# Mutating an antibody Fv against CutA

The target is the divalent-cation tolerance protein CutA from Bacteria candidate phyla.

Target sequence: MDYISIYTTLPDEDIARKVAYKLVEERLVACVNFFPIKSVYRWKGNVEEDEEYAILMKSRRSIYHRVENRLKELHPYEVPAIVSYKIEDGLDKYLSWIEDETGGKDE

Starting Fv, numbered sequentially along each chain: VH: QVQLVQSGAEVKKPGSSVKVSCKAFGGPSIPHAYSWVRQAPGQGLEWMGRIISVLGLANYAQKFQGRVTLIADKSTNTAYMELSSLRSEDTAVYYCAGIFFLFKPQYKEIWGQGTMVTVSS VL: DIQMTQSPSSLSASVGDRVTITCRASQGISSRTAWYQQKPEKAPKSLIYANKNLSSGVPSRFSGSGSGTDFTLTISSLQPEDFATYYCQQKHGYGYTFGGGTKVEIK

The predicted pose of the binder on its target:
Amino acid sequence: MDYISIYTTLPDEDIARKVAYKLVEERLVACVNFFPIKSVYRWKGNVEEDEEYAILMKSRRSIYHRVENRLKELHPYEVPAIVSYKIEDGLDKYLSWIEDETGGKDE
Amino acid sequence: QVQLVQSGAEVKKPGSSVKVSCKAFGGPSIPHAYSWVRQAPGQGLEWMGRIISVLGLANYAQKFQGRVTLIADKSTNTAYMELSSLRSEDTAVYYCAGIFFLFKPQYKEIWGQGTMVTVSS
Amino acid sequence: DIQMTQSPSSLSASVGDRVTITCRASQGISSRTAWYQQKPEKAPKSLIYANKNLSSGVPSRFSGSGSGTDFTLTISSLQPEDFATYYCQQKHGYGYTFGGGTKVEIK
Repeated sequence: MDYISIYTTLPDEDIARKVAYKLVEERLVACVNFFPIKSVYRWKGNVEEDEEYAILMKSRRSIYHRVENRLKELHPYEVPAIVSYKIEDGLDKYLSWIEDETGGKDE
Repeated sequence: QVQLVQSGAEVKKPGSSVKVSCKAFGGPSIPHAYSWVRQAPGQGLEWMGRIISVLGLANYAQKFQGRVTLIADKSTNTAYMELSSLRSEDTAVYYCAGIFFLFKPQYKEIWGQGTMVTVSS
Repeated sequence: DIQMTQSPSSLSASVGDRVTITCRASQGISSRTAWYQQKPEKAPKSLIYANKNLSSGVPSRFSGSGSGTDFTLTISSLQPEDFATYYCQQKHGYGYTFGGGTKVEIK
């Protein structure tokens, strides 16, 4: 079983909370951490700075595309940043919990 | 180019409700969010609330909490603002503004033409 | 809700003048501020978003600046079409409040 963290950014806390609840309730992710961030990036030749909310989620690699598709449906941005990171190692009971909460034992 | 067209002027009695529509058309995508703003005659702009279209998630100004309801109907590309328990001080032009989140912070903001709501006995 | 105190409430100026309009937030806020132009019996027009970014089709004589609690709209050389009322708005917290407006009149 391969496990991943999935990361996206959202405009504010209320949106982040709403998206987080929907994904956990639908069992696409086991948990969501959401937190305020500052973003610095280049746009049309200028360095821009902004404030957003990030969400970081835990799930199984095998259902990544289901999570991505649902995020695209829920996301207010036309071109959202959605990326995943492989969980190289983790506490065994924690990883088993991710599998349980995403329905991995029923597959 | 996307345009926002609002419903026509209304005359209402105190204590009644009004529902203003804001329809989006003419572009490849619809607003990702709608903001509602009013302006009483001779006064400044007053923000009422915002709704995120895909989530149905609304936030309201404190002043309007409990009296205003925002709705976004993706099937008809139309947003609605309903204001209940109308008073004479609710006489104003009501604007919708559509917000497109392209790449943060790059977004477009398109305004409707405004809807006059007159509250008189 | 965060209050935005805009000054001056009105000013008189001649074509070619440099015009400065200020807004003060009741608490420190992010760069999520906007500036609007409104002419009589017309909907507001977006001028500046995210503090310093020009909206599409807005002339470069308009600029926005500021941070923390103090934000400024500058018109470097006033043109005949610039006689209007200007509003600031904060989009940092919920309750995206407007300033009281500044009417720019011909001297």

All structures and binding outcomes here are computed predictions rather than measurements.

## Variant 1

The heavy-chain p.Phe101Ile/light-chain p.Asn53Lys variant is predicted to bind more weakly than the starting design, our initial baseline. Heavy-chain Phe101 rests on target Pro76 and Tyr77 and forms a backbone hydrogen bond with Glu78, while light-chain Asn53 only grazes target Glu48. The variant cannot be placed reliably on the target, so contacts do not tell us which mutation is responsible.

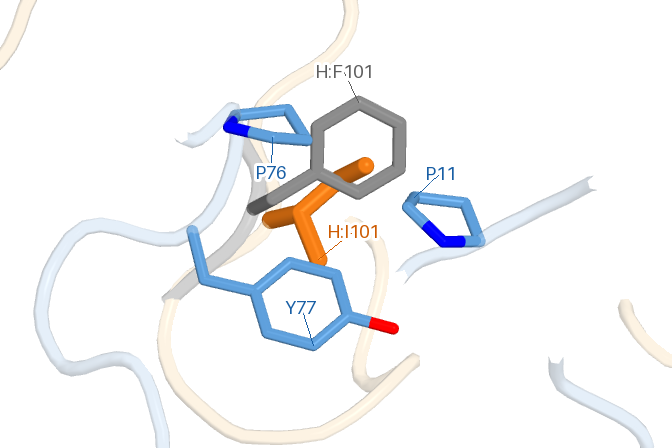
Heavy-chain p.Phe101Ile, with the old side chain gray and the new one orange, beside target Pro11, Pro76 and Tyr77 in blue. These views use one predicted model apiece and draw its polar contacts as dashes; the description keeps to bonds found in a majority of the models.

## Variant 2

Binding by heavy-chain p.Lys104Ser/p.Gln106His is predicted to trail the baseline by a wide margin. In CDR-H3, Lys104 forms a salt bridge with target Glu52 and leans on Tyr77, while Gln106 packs against and hydrogen-bonds to target Trp43. Losing the positive charge could be costly, but there is no dependable model in which to check.

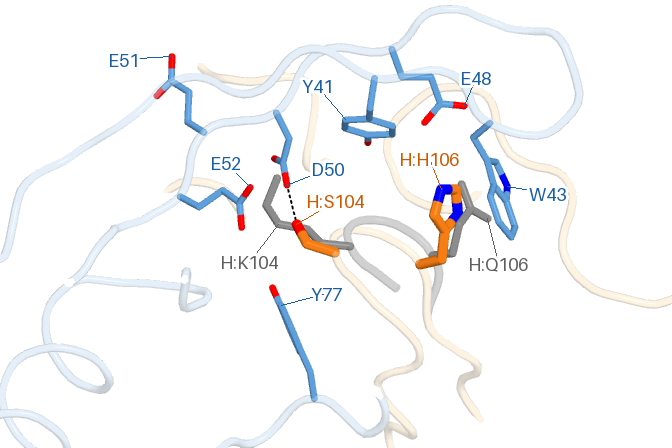
Heavy-chain p.Lys104Ser/p.Gln106His among target residues including Tyr41, Trp43, Glu52 and Tyr77.

## Variant 3

For heavy-chain p.Ile52Asn/p.Phe101Ile, the prediction is essentially unchanged binding, and the baseline stays. Heavy-chain Asn52 only brushes target Ile15, where isoleucine packs. Heavy-chain Ile101 gives up target Pro76 but keeps Tyr77 and the backbone bond to Glu78. Gains elsewhere, such as heavy-chain Leu57 against target Lys18, may offset the losses.

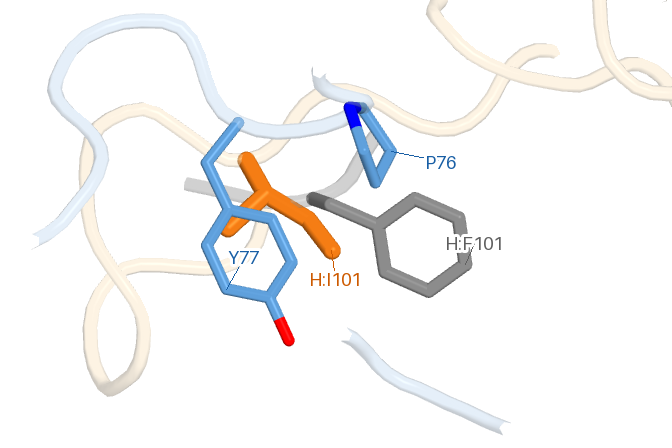
Heavy-chain p.Phe101Ile beside target Pro76 and Tyr77.

## Variant 4

The light-chain p.Arg32Asn/p.Asn53Gln variant is expected to bind more weakly than the baseline. Light-chain Arg32 pairs with target Asp50 and hydrogen-bonds to the backbone of Pro11 and Glu51, a network that a short, neutral asparagine would struggle to span. That makes it a likelier cause than the peripheral position 53, although the variant's pose is uncertain.

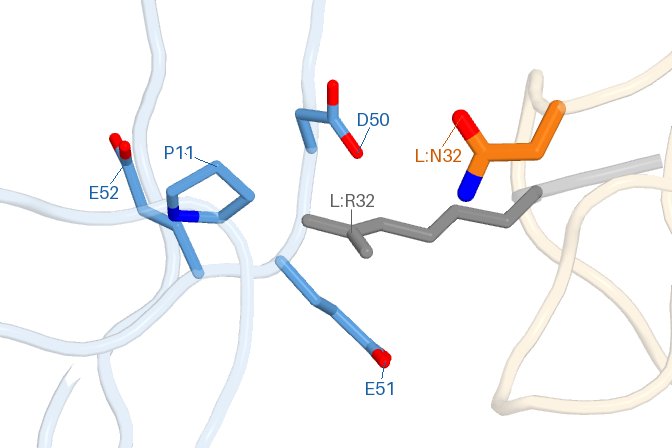
Light-chain p.Arg32Asn with target Pro11, Asp50, Glu51 and Glu52.

## Variant 5

Predicted binding by heavy-chain p.Ser29Pro/p.Arg50Tyr resembles that of the baseline, so neither mutation is kept. Heavy-chain position 29 skims target Glu78 either way, and Tyr50 replaces the salt bridge to target Asp12 with a hydrogen bond. Heavy-chain Lys104 also loses its salt bridge, but new packing on target Trp43, Pro76 and Val79 may compensate.

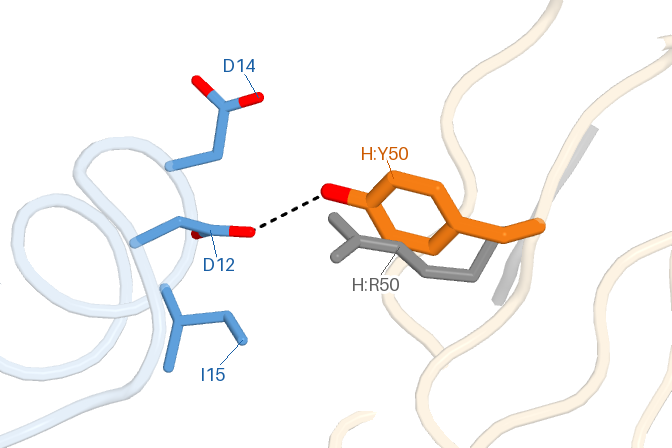
Heavy-chain p.Arg50Tyr near target Asp12, Asp14 and Ile15.

## Variant 6

With heavy-chain p.Phe101Tyr/p.Gln106His, computed binding is about level with the baseline, which stands. Heavy-chain Tyr101 reproduces the phenylalanine's contacts, and His106 extends packing and hydrogen bonding from target Trp43 to Tyr41 as well. Meanwhile, heavy-chain Leu102 stops packing against target Glu78, perhaps cancelling that gain.

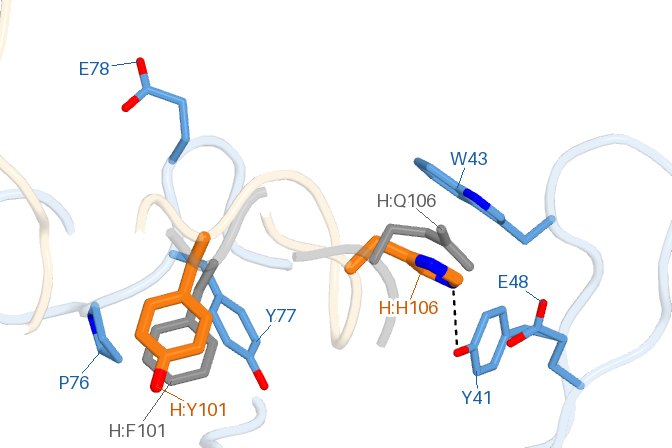
Heavy-chain p.Phe101Tyr/p.Gln106His with target Tyr41, Trp43, Pro76, Tyr77 and Glu78.

## Variant 7

The heavy-chain p.Ile52Gln/light-chain p.Tyr94Phe variant is expected to show weaker binding than the baseline. Light-chain Tyr94 lies against target Asp12 and Asp14, hydrogen-bonding to the latter. Phenylalanine lacks its hydroxyl, and heavy-chain Gln52 brings polarity to a hydrophobic contact with target Ile15. Either could hurt, and no trustworthy pose separates them.

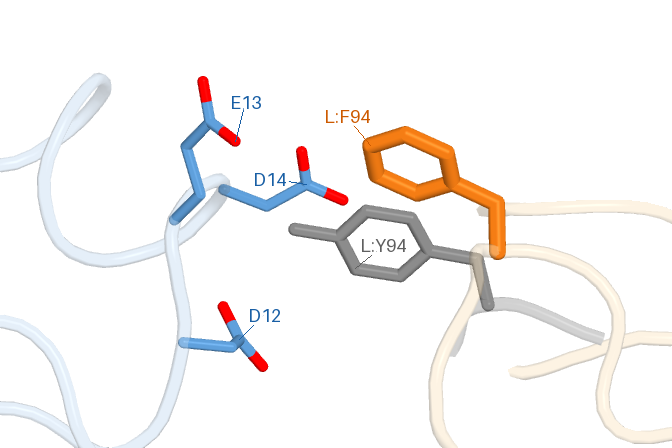
Light-chain p.Tyr94Phe beside target Asp12, Glu13 and Asp14.

## Variant 8

Modelled binding by light-chain p.Ser30Arg/p.Tyr94Asp falls far behind the baseline. Light-chain Ser30 sits against target Glu51, where arginine adds considerable bulk, while light-chain Asp94 would face the target's acidic Asp12, Glu13 and Asp14. Charge repulsion is a reasonable suspicion, though the complex is too uncertain to show it.

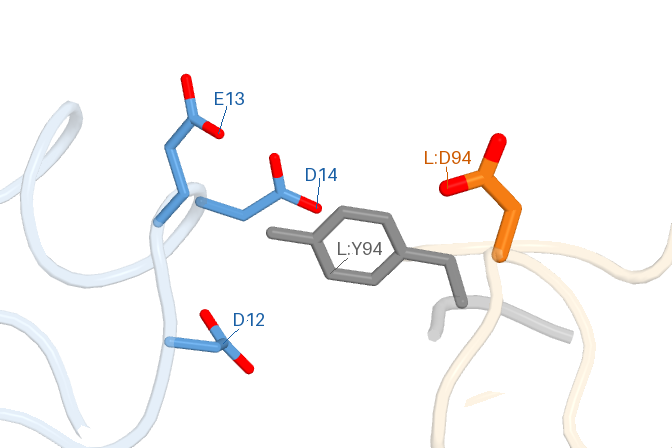
Light-chain p.Tyr94Asp with target Asp12, Glu13 and Asp14.

## Variant 9

For heavy-chain p.Leu57Val/light-chain p.Tyr96Leu, the prediction is greatly weakened binding relative to the baseline. Heavy-chain Leu57 covers target Asp14 and Ile15, whereas light-chain Tyr96 hardly reaches target Asp12. No convincing pose emerges, and these modest contacts do not explain so large a drop.

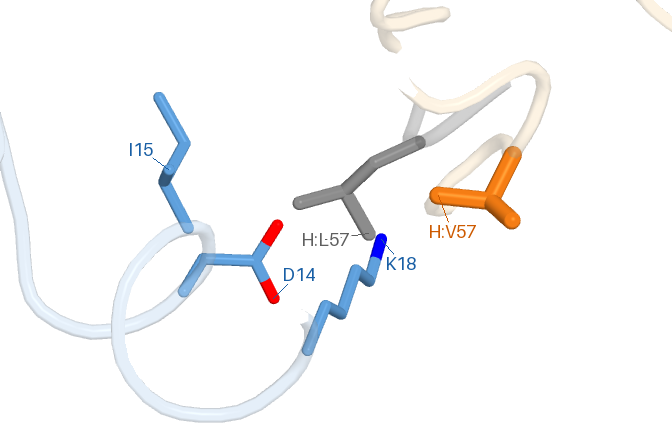
Heavy-chain p.Leu57Val near target Asp14, Ile15 and Lys18.

## Variant 10

The heavy-chain p.Leu57Pro/light-chain p.Asn53His variant is expected to bind more strongly than the baseline, and both mutations are carried forward. Heavy-chain Pro57 trades the leucine's packing for a backbone hydrogen bond to target Lys18. Light-chain His53 packs against and hydrogen-bonds to target Asp50, and its polar ring plausibly suits this acidic strand, which asparagine scarcely reaches.

The wider interface shifts too. Heavy-chain Arg50 adds a salt bridge to target Asp14, and Phe101 gains target Pro11 and Ile15, while heavy-chain His32 and Phe101 lose their bonds to target Glu78. Neither mutation can be credited alone.

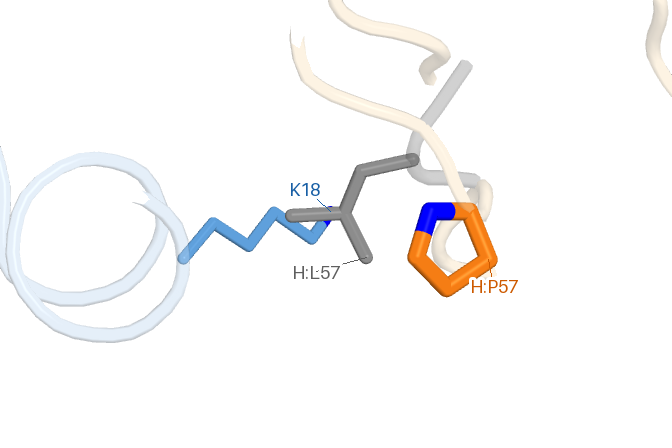
Heavy-chain p.Leu57Pro beside target Lys18, with the old binder superimposed on the new pose.

## Variant 11

Binding by heavy-chain p.Lys104Ser/light-chain p.Tyr94Ser is predicted to fall far short of the new baseline. Heavy-chain Ser104 hydrogen-bonds to target Glu52 and Tyr77, but lacks the lysine's salt bridge and its packing on target Tyr41. Light-chain Tyr94, which in this baseline engages target Glu13, Asp14 and Arg17, gives way to a serine with no stable contact. Either truncation could contribute.

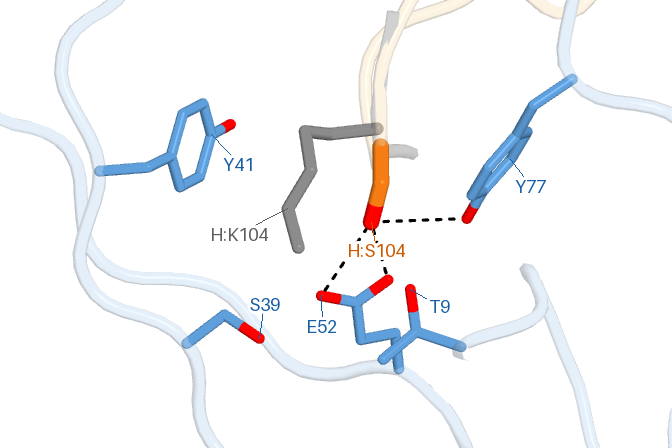
Heavy-chain p.Lys104Ser with target Tyr41, Glu52 and Tyr77.

## Variant 12

With heavy-chain p.His32Ser/p.Lys104Ser, computed binding weakens relative to the baseline. Heavy-chain Ser32 preserves the histidine's packing and hydrogen bond at target Pro76. Heavy-chain Ser104 finds hydrogen bonds to target Thr9 and Glu52, yet again lacks the salt bridge and Tyr41 contact. Neutral hydrogen bonds seem a poor substitute for lysine's reach and charge.

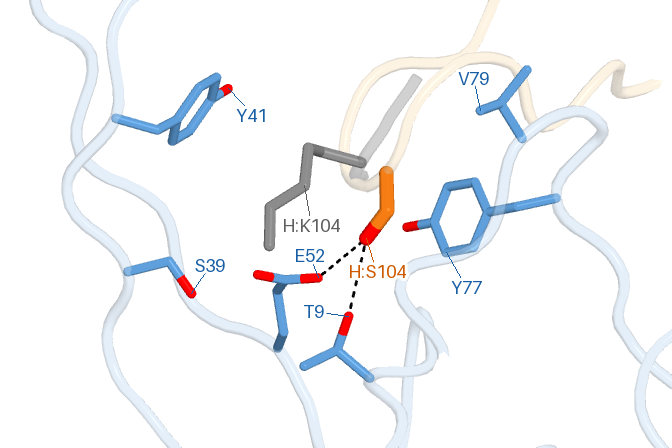
Heavy-chain p.Lys104Ser among target Thr9, Tyr41, Glu52 and Tyr77.

## Variant 13

The heavy-chain p.Arg50His/p.Gln106Met variant is predicted to bind less well than the baseline. Heavy-chain His50 offers only a hydrogen bond to target Asp14, where arginine forms salt bridges with Asp12 and Asp14. Heavy-chain Met106 rests on target Trp43 and Glu48 but loses the glutamine's hydrogen bond to Tyr41. Both mutations sacrifice polar interactions, so the cost may be shared.

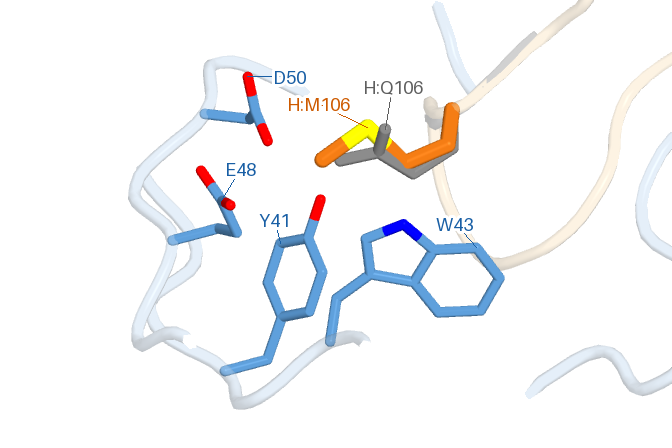
Heavy-chain p.Gln106Met beside target Tyr41, Trp43, Glu48 and Asp50.

## Variant 14

Predicted binding by heavy-chain p.Gln106His/light-chain p.Tyr94Ser surpasses the baseline, and both mutations are kept. Heavy-chain His106 retains the hydrogen bond to target Tyr41 and packs against both Tyr41 and Trp43, as suits a polar aromatic ring. Light-chain Ser94 lets go of the target, while light-chain Lys52 gains a salt bridge to target Glu48.

Variant 11 has the same light-chain serine, which points to heavy-chain p.Lys104Ser as the main liability there. Histidine is the tempting explanation here, but it is never tested alone and brings no net gain in variants 2 and 6.

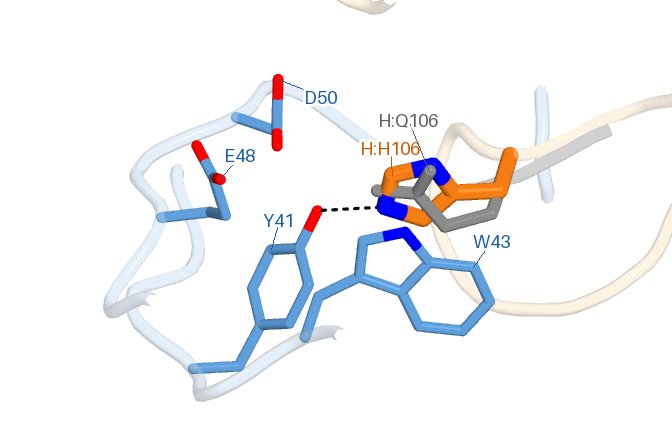
Heavy-chain p.Gln106His with target Tyr41, Trp43, Glu48 and Asp50.

## Variant 15

For heavy-chain p.Val54Lys/p.Lys104Ser, predicted binding is much weakened relative to the updated baseline. Heavy-chain Lys54 exchanges hydrophobic packing on target Leu74 for a hydrogen bond to the Glu73 backbone. Heavy-chain Ser104 still touches target Glu52 and Tyr77, but the salt bridge and Tyr41 packing disappear once more. The lost valine contact may compound that recurring cost.

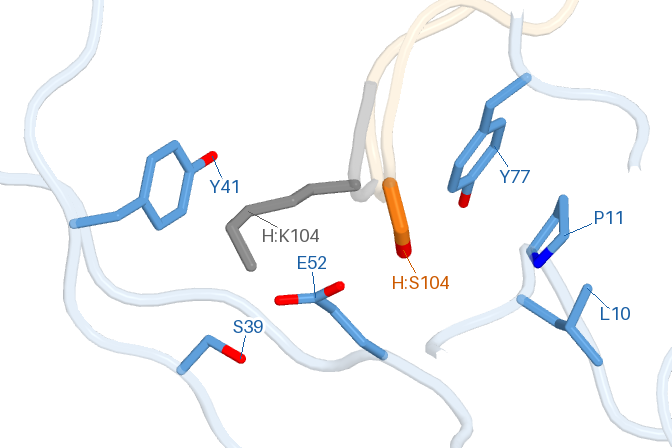
Heavy-chain p.Lys104Ser near target Ser39, Tyr41, Glu52 and Tyr77.

## Variant 16

The heavy-chain p.Pro57Asp/p.His106Met variant is expected to bind far more weakly than the baseline. Heavy-chain Asp57 lies against target Lys18 without forming a salt bridge, and the backbone hydrogen bond is gone. Heavy-chain Met106 holds target Trp43 but loses Tyr41. Heavy-chain Ile52 and Leu55 also come off target Ile15, suggesting that the disturbance spreads beyond the mutated sites.

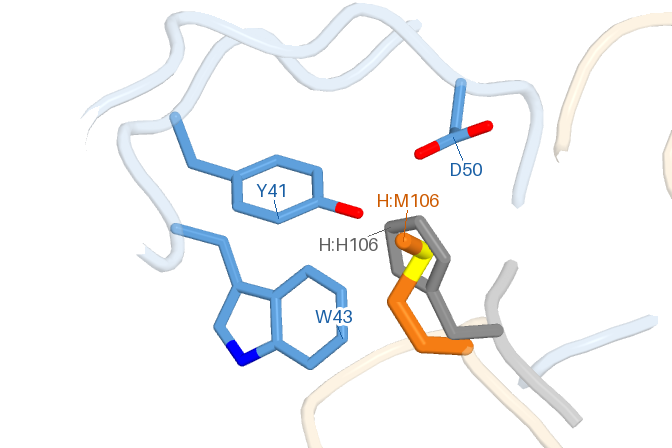
Heavy-chain p.His106Met beside target Tyr41, Trp43 and Asp50.

## The final design and what CutA wants

The best design is variant 14, carrying heavy-chain p.Leu57Pro/p.Gln106His and light-chain p.Asn53His/p.Tyr94Ser. It is predicted to bind far better than the starting Fv, with moderate confidence in the modelled interface.

Final sequence: VH: QVQLVQSGAEVKKPGSSVKVSCKAFGGPSIPHAYSWVRQAPGQGLEWMGRIISVLGPANYAQKFQGRVTLIADKSTNTAYMELSSLRSEDTAVYYCAGIFFLFKPHYKEIWGQGTMVTVSS VL: DIQMTQSPSSLSASVGDRVTITCRASQGISSRTAWYQQKPEKAPKSLIYANKHLSSGVPSRFSGSGSGTDFTLTISSLQPEDFATYYCQQKHGSGYTFGGGTKVEIK

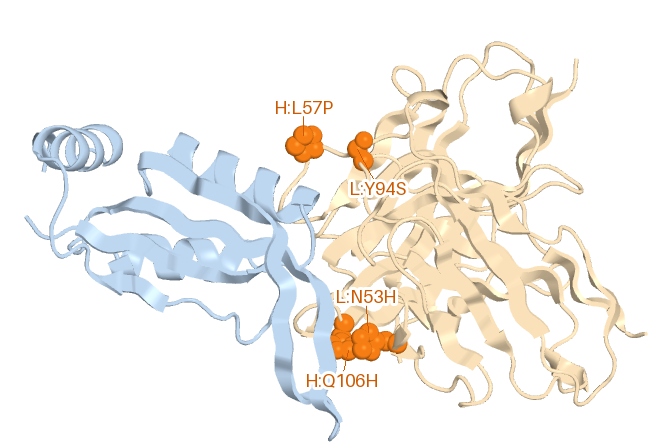
The whole final complex, with the target pale blue, the binder pale orange and side chains that differ from the start as orange spheres.

The predictions favor a CDR-H3 that combines aromatic packing with a well-placed charge. The clearest preference is for lysine at heavy-chain 104, lying along target Tyr41 and reaching Glu52. A polar ring at heavy-chain 106 suits target Tyr41 and Trp43, which heavy-chain Phe103 also contacts. Heavy-chain 101 appears more tolerant, taking several bulky side chains against target Tyr77.

On the target's helices, the models favor hydrophobic residues at heavy-chain 52, 54 and 55, covering target Ile15 and Leu74, with heavy-chain Pro57 presenting its backbone to target Lys18. The acidic patches suit basic or hydrogen-bonding partners: heavy-chain Arg50 for target Asp12 and Asp14, and light-chain Arg32, Lys52 and His53 for the target strand from Glu48 to Glu52. Light-chain 94 can apparently do without a contact.

The predictions argue against serine at heavy-chain 104, methionine at heavy-chain 106 and, more tentatively, an acid at light-chain 94 or a short, neutral residue at light-chain 32. Because all mutations come in pairs, each of these preferences remains an inference.